Researcher: The target is the molecular chaperone DnaJ from Gammaproteobacteria.

Target sequence: MWNNPLKAPVLSILRDSPGGLTEYELIRRLEADQASFPDAGEDAGLALFRKHFMVMNALYQLQDSLIGDGFYLAISPLSIRLEAAGDRGGRLPAHGPDARLREYYLDGSRLMQTSAADVERLLAGFWEHYLAIGKRAEAFRALGLEGDEDWAAVQQAYRRLAARHHPDRGGEPAEFIAIREAYEILSRTRPPDGA

Starting binder: MATLEEAIRKFPDFEERVMSGDDGSPLTDEEVFELMKKYEEEVREILEDIDIDDFDAFFLLEVPFLMLMMALEERRRRR

Predicted structure:
């Protein structure tokens, strides 16, 4: 876990905001206090992603430390709030979306390896990605895969099936189209590798 | 345990709702915020019982708000 310089100023703002605040308000407060954010040059999308990531990383690191002090830090984009831990028993969720978001934002490689092009792809194609996610399991099955394969394995399966079912080799056009559509779904929903 | 594919069918259709209101007029910033709050609450509840990876959680729950924050930043810089 690398040291995030935003933890102290974030905690100070949270204590001064007992009703909570949005992530956008938190970023604006940190900027007004001249907090140091990573340099992204002139790319607005990368700059926003890096500010977002640094703030979320600080929040999840604070969540870990505050639960031991009897406080639960509730984290969502529109409501970031300190709460008394109450009957949570000093435990953070081990499953569900909150646990997965913690994993994402505590992984510093996401910050280091996400390029401006990666961010542009996420923001420009969000609705297309969103609609395609629901079809991933079917797409893996159409390529004869289980769903845990790496990208190289997906590409290899596609090449084998496309060659086997190609219309030039007497394959059924509907099967060839289905194989290609499955590959496009998996390509569109492929997580960024980072740079 | 439900799959992500099955759960996506229950997700709200926010693209159409965010583009226009019931009468076709553009939504105000406040109306967009309330729809996005409802989106986040509904999607988070659906995802509670689903095994997804960390990138999927980020993509489904945070990227819409990154898009919103970028729009807010553009408005602020134009003032």
């Amino acid at each position: 876990m690398w040291n995030n310089p935003l933890k102290a100023p974030v905690l100070s703002i949270l204590r001064d905001s007992p009703g909570g605040l949005t992530e956008y308000e938190l970023i604006r407060r940190l900027e007004a206090d001249q907090a140091s954010f990573p340099d992204a040059g002139e790319d607005a999308g990368l700059a926003l992603f890096r500010k977002h990531f640094m703030v979320m990383n600080a929040l999840y690191q604070l969540q870990d430390s505050l639960i031991g002090d009897g406080f639960y830090l509730a984290i969502s984009p529109l409501s970031i709030r300190l709460e008394a831990a109450g009957d949570r028993g000093g435990r953070l969720p081990a499953h569900g979306p909150d646990a997965r978001l913690r994993e994402y934002y505590l992984d510093g490689s996401r910050l280091m390896q996400t390029s401006a092009a990666d961010v542009e792809r996420l923001l420009a194609g969000f609705w297309e990605h969103y609609l395609a996610i629901g079809k991933r399991a079917e797409a893996f099955r159409a390529l004869g895969l289980e769903g845990d394969e790496d990208w190289a394995a997906v590409q290899q399966a596609y090449r084998r099936l496309a060659a086997r079912h190609h219309p030039d080799r007497g394959g059924e056009p509907a099967e060839f189209i289905a194989i290609r559509e499955a590959y496009e779904i998996l390509s569109r929903t492929r997580p960024p590798d980072g740079a | 345990m439900a799959t992500l594919e099955e759960a996506i069918r229950k997700f709200p259709d926010f693209e159409e709702r965010v583009m226009s209101g019931d009468d076709g007029s553009p939504l105000t910033d406040e109306e967009v915020f309330e729809l996005m709050k409802k989106y986040e609450e509904e999607v988070r509840e659906i995802l509670e019982d689903i095994d997804i990876d960390d990138f999927d959680a980020f993509f489904l729950l945070e990227v819409p708000f990154l898009m919103l924050m970028m729009a807010l930043e553009e408005r602020r810089r134009r003032r």

Every structure and binding verdict here comes from computation rather than experiment.

The first candidate makes Asp54Asn and Leu61Ala in binder helix 3. Asp54 forms a salt bridge with target Arg110, and Leu61 rests on target Leu101. Is the pair predicted to undermine what the starting design does well?

Modeller: Yes, it undermines it, so the start remains our reference. Asn54 lies against target Arg100, Glu103 and Tyr104 without the bridge. Ala61 still meets Leu101 but probably covers less of it. Either substitution could be responsible.

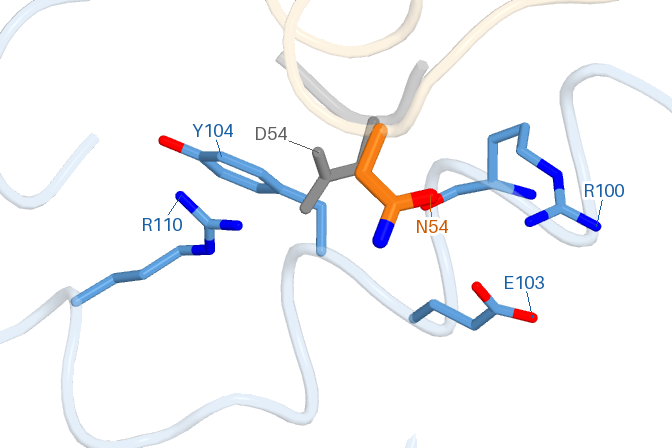
Asp54Asn beside target Arg100, Glu103, Tyr104 and Arg110, with the old side chain gray, the new orange and target residues blue. In every panel, a dashed line is a polar contact in that particular model; some don't hold up in repeat predictions, and the text doesn't count them.

Researcher: Take Phe11Gln and Glu15Gly in helix 1, with Phe59Leu and Leu61Glu. The originals touch target Tyr130, Trp127, the Leu122/Phe126 patch and Leu101, respectively. Is this candidate predicted to bind less well than the reference?

Modeller: Yes, far less well. No reliable binding arrangement emerges. Removing two aromatic rings and putting charge against a leucine may strip too much hydrophobic contact.

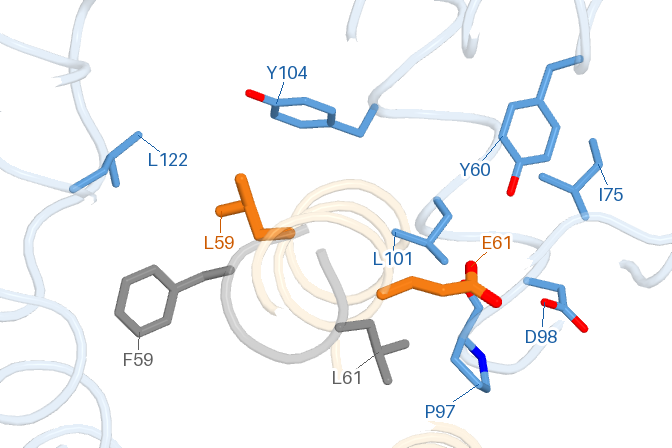
Phe59Leu and Leu61Glu laid onto the reference pose, near target Leu101, Tyr104 and Leu122.

Researcher: Arg44Phe, in helix 2, comes with Phe59Leu, Leu66Phe and Glu73Phe in helix 3. Arg44 pairs with target Asp98, Leu66 touches target Leu48 and His52, and Glu73 hydrogen-bonds to target Tyr24. Harmful or helpful to the modelled complex?

Modeller: Very harmful. Both polar links vanish, Leu59 holds only target His129, and Phe66 only His52. Added rings apparently cannot replace those specific partnerships.

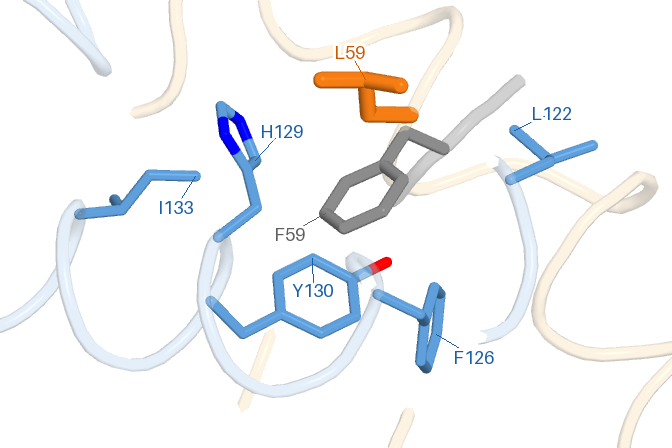
Phe59Leu with target Leu122, Phe126, His129, Tyr130 and Ile133.

Researcher: Does predicted binding survive Phe14His and Ala57Gln intact? Phe14, in helix 1, has no consistent target contact; Ala57, in helix 3, nestles against target Arg100 and Leu101.

Modeller: No, it weakens sharply. Gln57 only grazes target Pro97, and the binder shifts. The site may lack room for glutamine, though His14 could also disturb the binder's fold.

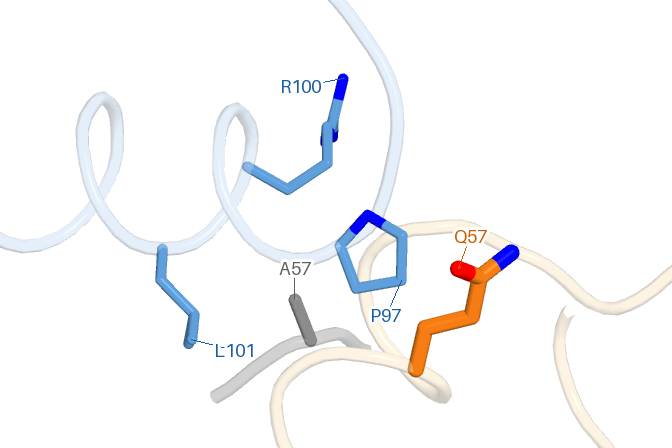
Ala57Gln with target Pro97, Arg100 and Leu101.

Researcher: Tyr39, in helix 2, leans on target Tyr130, and Glu73 bonds to target Tyr24. Do Tyr39Met and Glu73Tyr favour predicted binding or disfavour it?

Modeller: They strongly disfavour it. Met39 loses steady contact, and Tyr73 merely brushes target Lys51. Both aromatic replacements at 73 lose the hydrogen bond, suggesting that glutamate matters, though neither comes alone.

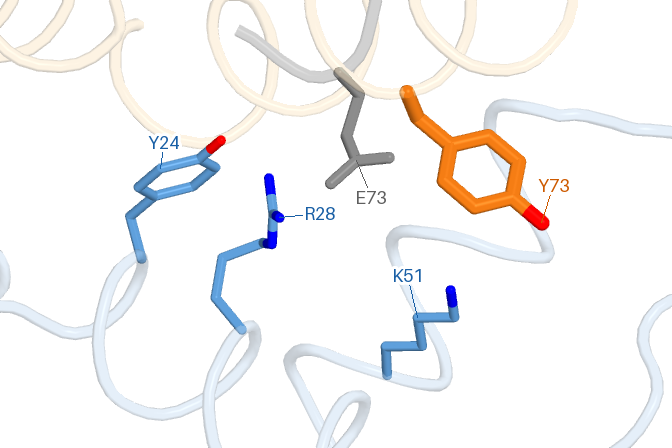
Glu73Tyr with target Tyr24, Arg28 and Lys51.

Researcher: Pro12, in helix 1, has no steady target contact, and Glu40, in helix 2, skims target Ser76 and Pro77. With Pro12Phe and Glu40Tyr, is the predicted binder stronger or weaker?

Modeller: Stronger, and it becomes the reference. Phe12 meets target Phe126 and Trp127, while Tyr40 settles on Ser76 and Pro77. Both rings plausibly bury underused surface, although binder Tyr39 and Phe59 give up some contacts.

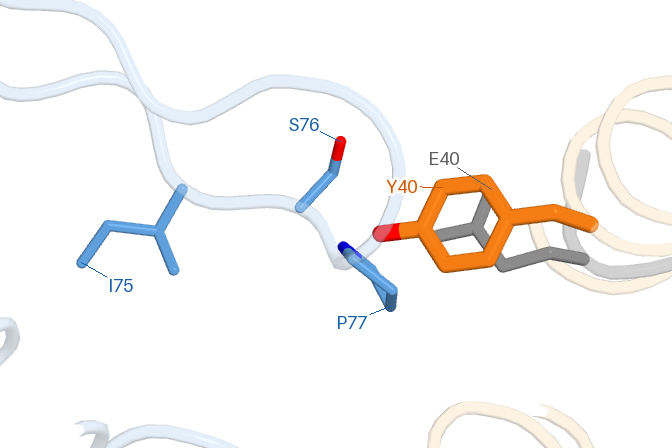
Glu40Tyr with target Ile75, Ser76 and Pro77.

Researcher: Consider Arg44Leu, Glu48Met, Phe59Asn and Leu72Phe. On the target, Arg44 pairs with Asp98, Glu48 touches Pro97, Phe59 covers Leu122, Phe126 and Tyr130, and Leu72 meets Tyr24. Are these expected to undermine the reference?

Modeller: Yes, severely. Leu44 and Met48 touch Pro97, but the salt bridge is gone. Asn59 retains only Phe126, and Phe72 hardly reaches Tyr24. A small polar residue probably suits the hydrophobic patch at 59 poorly.

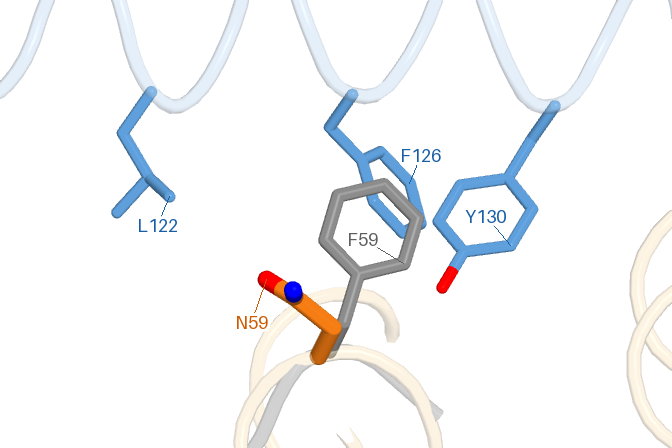
Phe59Asn, with the old binder laid onto the new pose, near target Leu122, Phe126 and Tyr130.

Researcher: Asp54Arg alters the partner of target Arg110, and Phe59Tyr the ring on that patch. Is this candidate predicted to bind less well?

Modeller: No, about as well, and the reference stays. Tyr59 keeps the same target partners, consistent with a preference for a ring. Arg54 retains its packing despite facing Arg110's like charge, so that bridge looks dispensable.

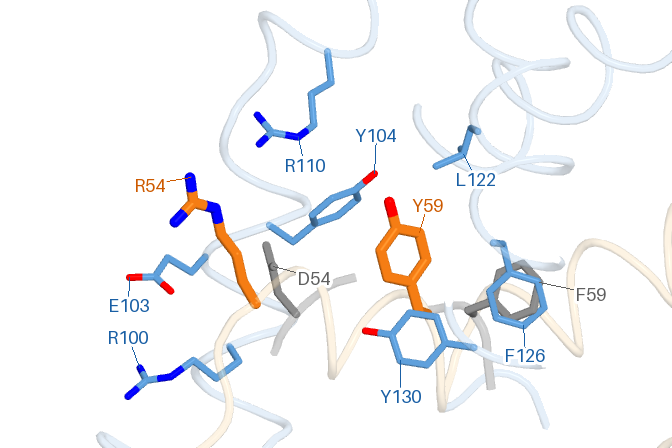
Asp54Arg and Phe59Tyr with target Arg100, Glu103, Tyr104, Arg110, Leu122, Phe126 and Tyr130.

Researcher: What about Ile8Met, Met36Phe, Asp53Thr and Asp54Pro? Ile8, in helix 1, touches target Trp127 and Tyr130; Met36, in helix 2, has no regular partner; loop residue Asp53 grazes target Arg100; Asp54 bridges to Arg110. Harmful or helpful in the prediction?

Modeller: Helpful, and all four carry forward. Phe36 gains target Pro77 and Leu78, Met8 keeps Tyr130, and Thr53 still grazes Arg100. Pro54 preserves the packing, removes a like charge near target Glu103 and may steady the start of helix 3. The credit cannot be divided.

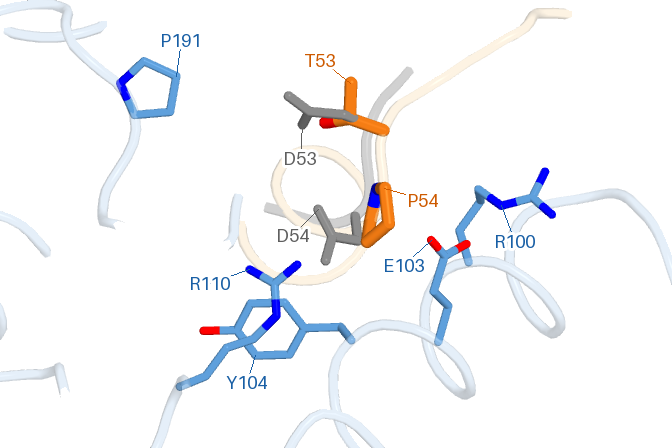
Asp54Pro and Asp53Thr with target Arg100, Glu103, Tyr104 and Arg110.

Researcher: Lys37, in helix 2, touches target Leu78, and Pro54 sits against target Arg100, Glu103 and Tyr104. Does modelled binding survive Lys37Met and Pro54Leu intact?

Modeller: No, it weakens greatly. Both replacements keep those partners, while binder Glu62 loses target His52. The contacts hardly explain so large a drop.

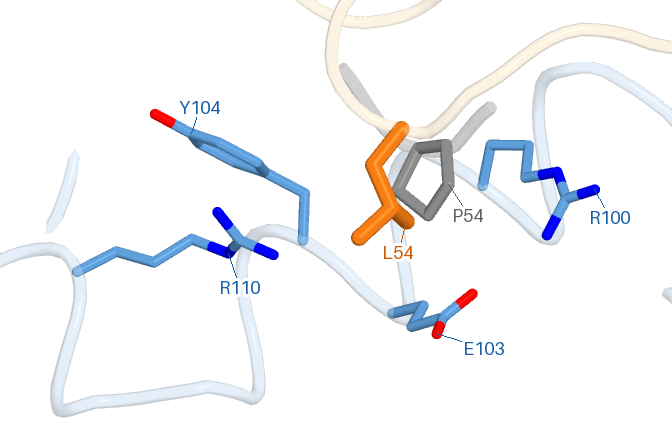
Pro54Leu with target Arg100, Glu103, Tyr104 and Arg110.

Researcher: Phe36 covers target Pro77 and Leu78, and Phe58, in helix 3, sits among target Phe49, Tyr104, Tyr105 and Leu122. Do Phe36Leu and Phe58Asp favour or disfavour computed binding?

Modeller: They disfavour it heavily. Leu36 scarcely reaches Leu78. Asp58 hydrogen-bonds to both tyrosines but abandons Phe49 and Leu122. Those bonds probably cannot repay burying a charge in a hydrophobic pocket.

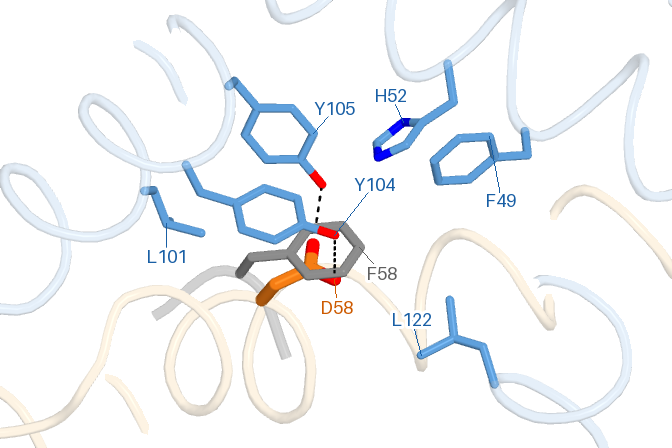
Phe58Asp with target Phe49, Tyr104, Tyr105 and Leu122.

Researcher: In helix 3, Phe65 contacts target Glu23, Tyr24, Pro77 and Leu78, and Leu72 also touches Tyr24. Do Phe65Tyr and Leu72Met give a stronger or weaker predicted binder?

Modeller: A stronger one, which becomes the reference. Tyr65 keeps those partners and hydrogen-bonds to Tyr24's backbone. Met72 stays on Tyr24, and binder Met69 gains target Ile27 and His52. Adding a hydroxyl without sacrificing the ring plausibly helps, though Met72 may contribute.

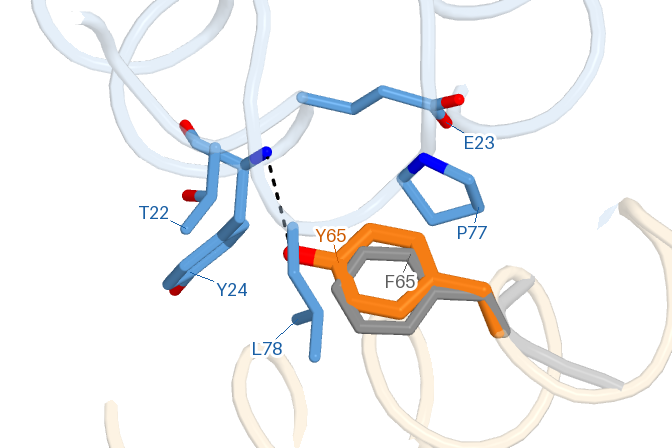
Phe65Tyr, with the old binder laid onto the new pose, near target Glu23, Tyr24, Pro77 and Leu78.

Researcher: Also in helix 3, Glu62 rests on target Tyr105 near the like-charged Glu23, and Arg77 brushes target Ala44. Are Glu62Gly and Arg77Ala predicted to undermine the reference?

Modeller: Yes, they do. Gly62 barely reaches Tyr105, Ala77 loses contact, and the binder shifts, taking Tyr65 off target Tyr24 and Leu78. Glutamate's reach may matter more than its awkward charge.

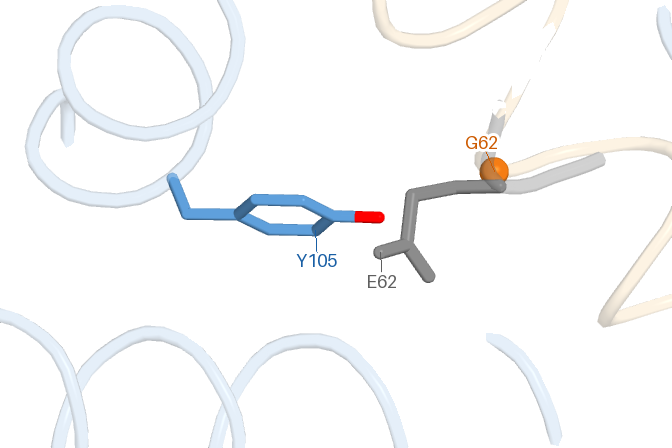
Glu62Gly, with the old binder laid onto the new pose, beside target Tyr105.

Researcher: Glu42, in helix 2, has no stable target contact; Phe55, in helix 3, leans on target Leu122. With Glu42Ala and Phe55Glu, is binding expected to be poorer?

Modeller: Yes, poorer. Glu55 trades Leu122 for a salt bridge with target Arg110. The binder moves, loosening Phe36 and Tyr40, so the bridge seems a poor exchange for hydrophobic packing.

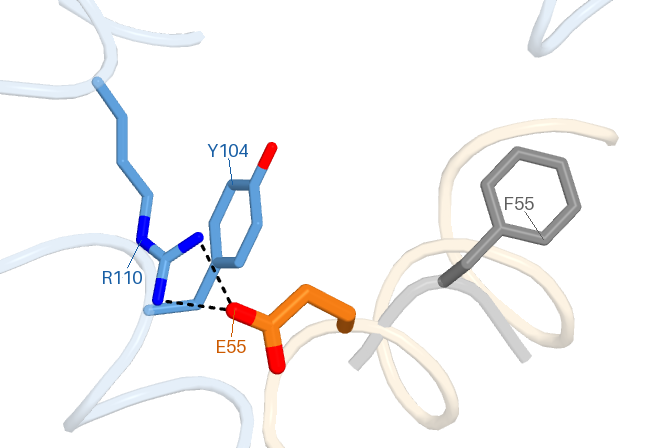
Phe55Glu, with the old binder laid onto the new pose, near target Tyr104 and Arg110.

Researcher: Gly24Pro changes a binder loop residue without steady target contact, and Glu62Asp shortens the side chain on target Tyr105. Harmful or helpful to the predicted complex?

Modeller: Harmful. Asp62 hydrogen-bonds to target His52 and Tyr105, yet the binder shifts and Tyr65 again loses Tyr24 and Leu78. The shorter reach may be responsible, or Pro24 may strain the loop.

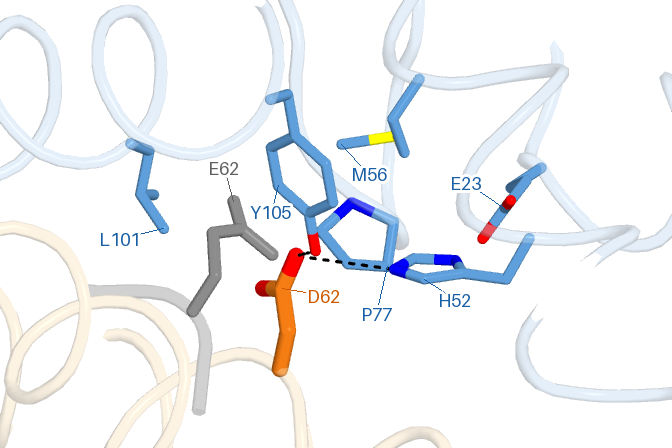
Glu62Asp with target Glu23, His52 and Tyr105.

Researcher: Arg9, in helix 1, has no lasting target partner; Met70, in helix 3, touches target Gly45, Leu48, Leu123 and Trp127. Does predicted binding survive Arg9Asp and Met70Lys intact?

Modeller: Yes, essentially intact, though the reference stays. Lys70 keeps both leucines, perhaps because its hydrocarbon stem can stand in for methionine.

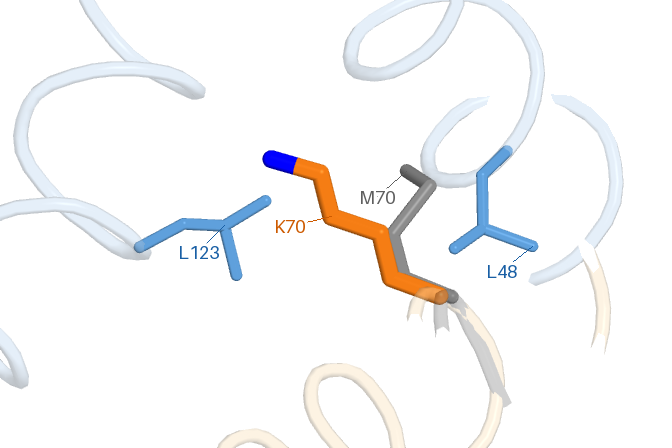
Met70Lys, with the old binder laid onto the new pose, near target Leu48 and Leu123.

Researcher: Lys37 touches target Leu78, and Arg44 pairs with target Asp98. Do Lys37Arg and Arg44Lys favour or disfavour modelled binding?

Modeller: Neither, it seems, so neither is kept. Arg37 stays on Leu78, and Lys44 preserves the bridge while touching target Pro97. Either long, positive side chain appears to serve.

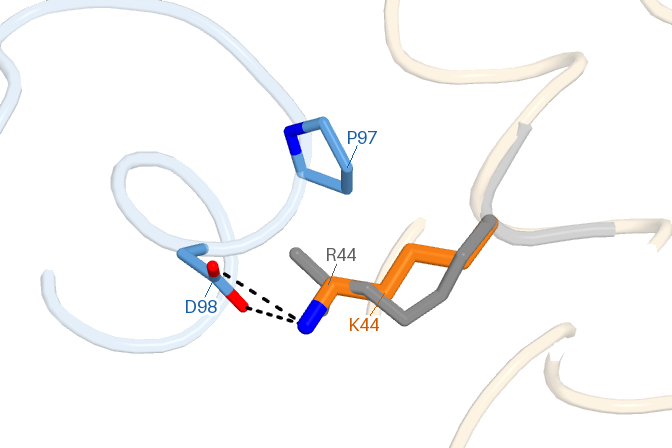
Arg44Lys, with the old binder laid onto the new pose, near target Pro97 and Asp98.

Researcher: Take Pro26Asn, Phe55Tyr, Glu62Asp and Tyr65Arg. On the target, loop residue Pro26 skims Ile133, Phe55 meets Leu122, Glu62 meets Tyr105, and Tyr65 spans Glu23, Tyr24, Pro77 and Leu78. A stronger or weaker predicted binder?

Modeller: A weaker one. Asn26 loses contact, Tyr55 makes only glancing ones, and Asp62 hydrogen-bonds to Tyr105. Arg65 forms a salt bridge with Glu23 but surrenders Tyr24 and Leu78. Again, new polar links seem not to offset lost packing.

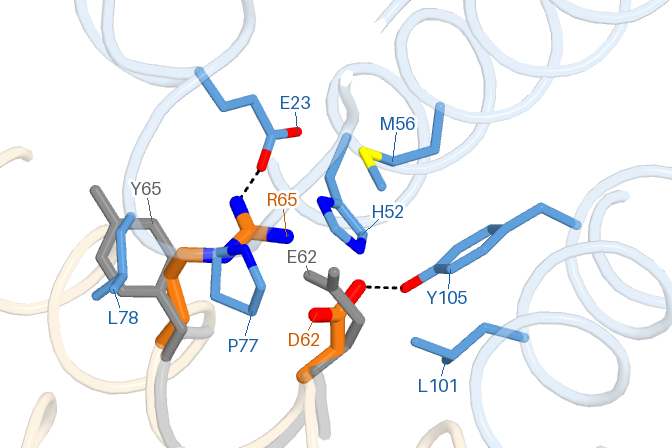
Tyr65Arg and Glu62Asp with target Glu23, His52, Pro77, Leu78 and Tyr105.

Researcher: Which design comes out best overall?

Modeller: The one carrying Ile8Met, Pro12Phe, Met36Phe, Glu40Tyr, Asp53Thr, Asp54Pro, Phe65Tyr and Leu72Met. It is predicted to bind far better than the start, with a confidently modelled interface.

Its sequence is: MATLEEAMRKFFDFEERVMSGDDGSPLTDEEVFELFKKYYEEVREILEDIDITPFDAFFLLEVPYLMLMMAMEERRRRR

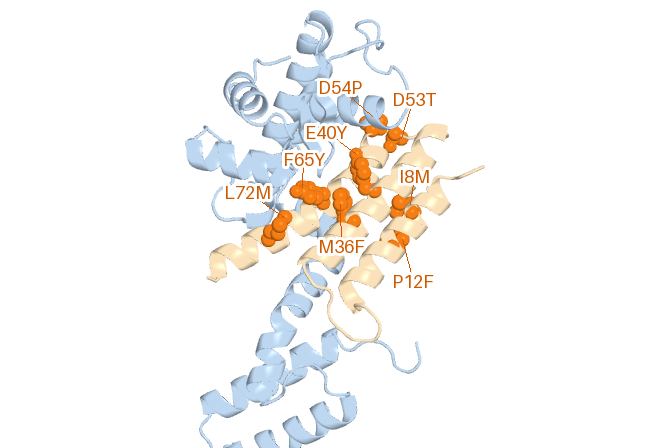
The whole final complex, target pale blue and binder pale orange, with side chains that differ from the start as orange spheres.

Researcher: What does this target want from a binder?

Modeller: The predictions favour a largely hydrophobic helix 3, with Phe58 among target Phe49, Tyr104 and Tyr105, Phe55 and an aromatic residue at 59 on target Leu122, and Tyr65 bonding to target Tyr24's backbone. From helix 2, Phe36 and Tyr40 cover the target's Pro77 region. Helix 1 meets target Phe126, though through Phe14, Glu15, Val18 and Met19 in the final model, rather than Phe12.

They also favour proline at 54, a small residue at 57, leucine at 61, glutamate at 62 and 73, and a positive charge at 44 facing target Asp98. Because substitutions come in groups, each preference is an inference. Candidates fare worse when they crowd position 57, shorten 62, replace the polar links at 44 and 73 with hydrophobic residues, or trade the rings at 55, 58 and 65 for charges, even when new salt bridges or hydrogen bonds form.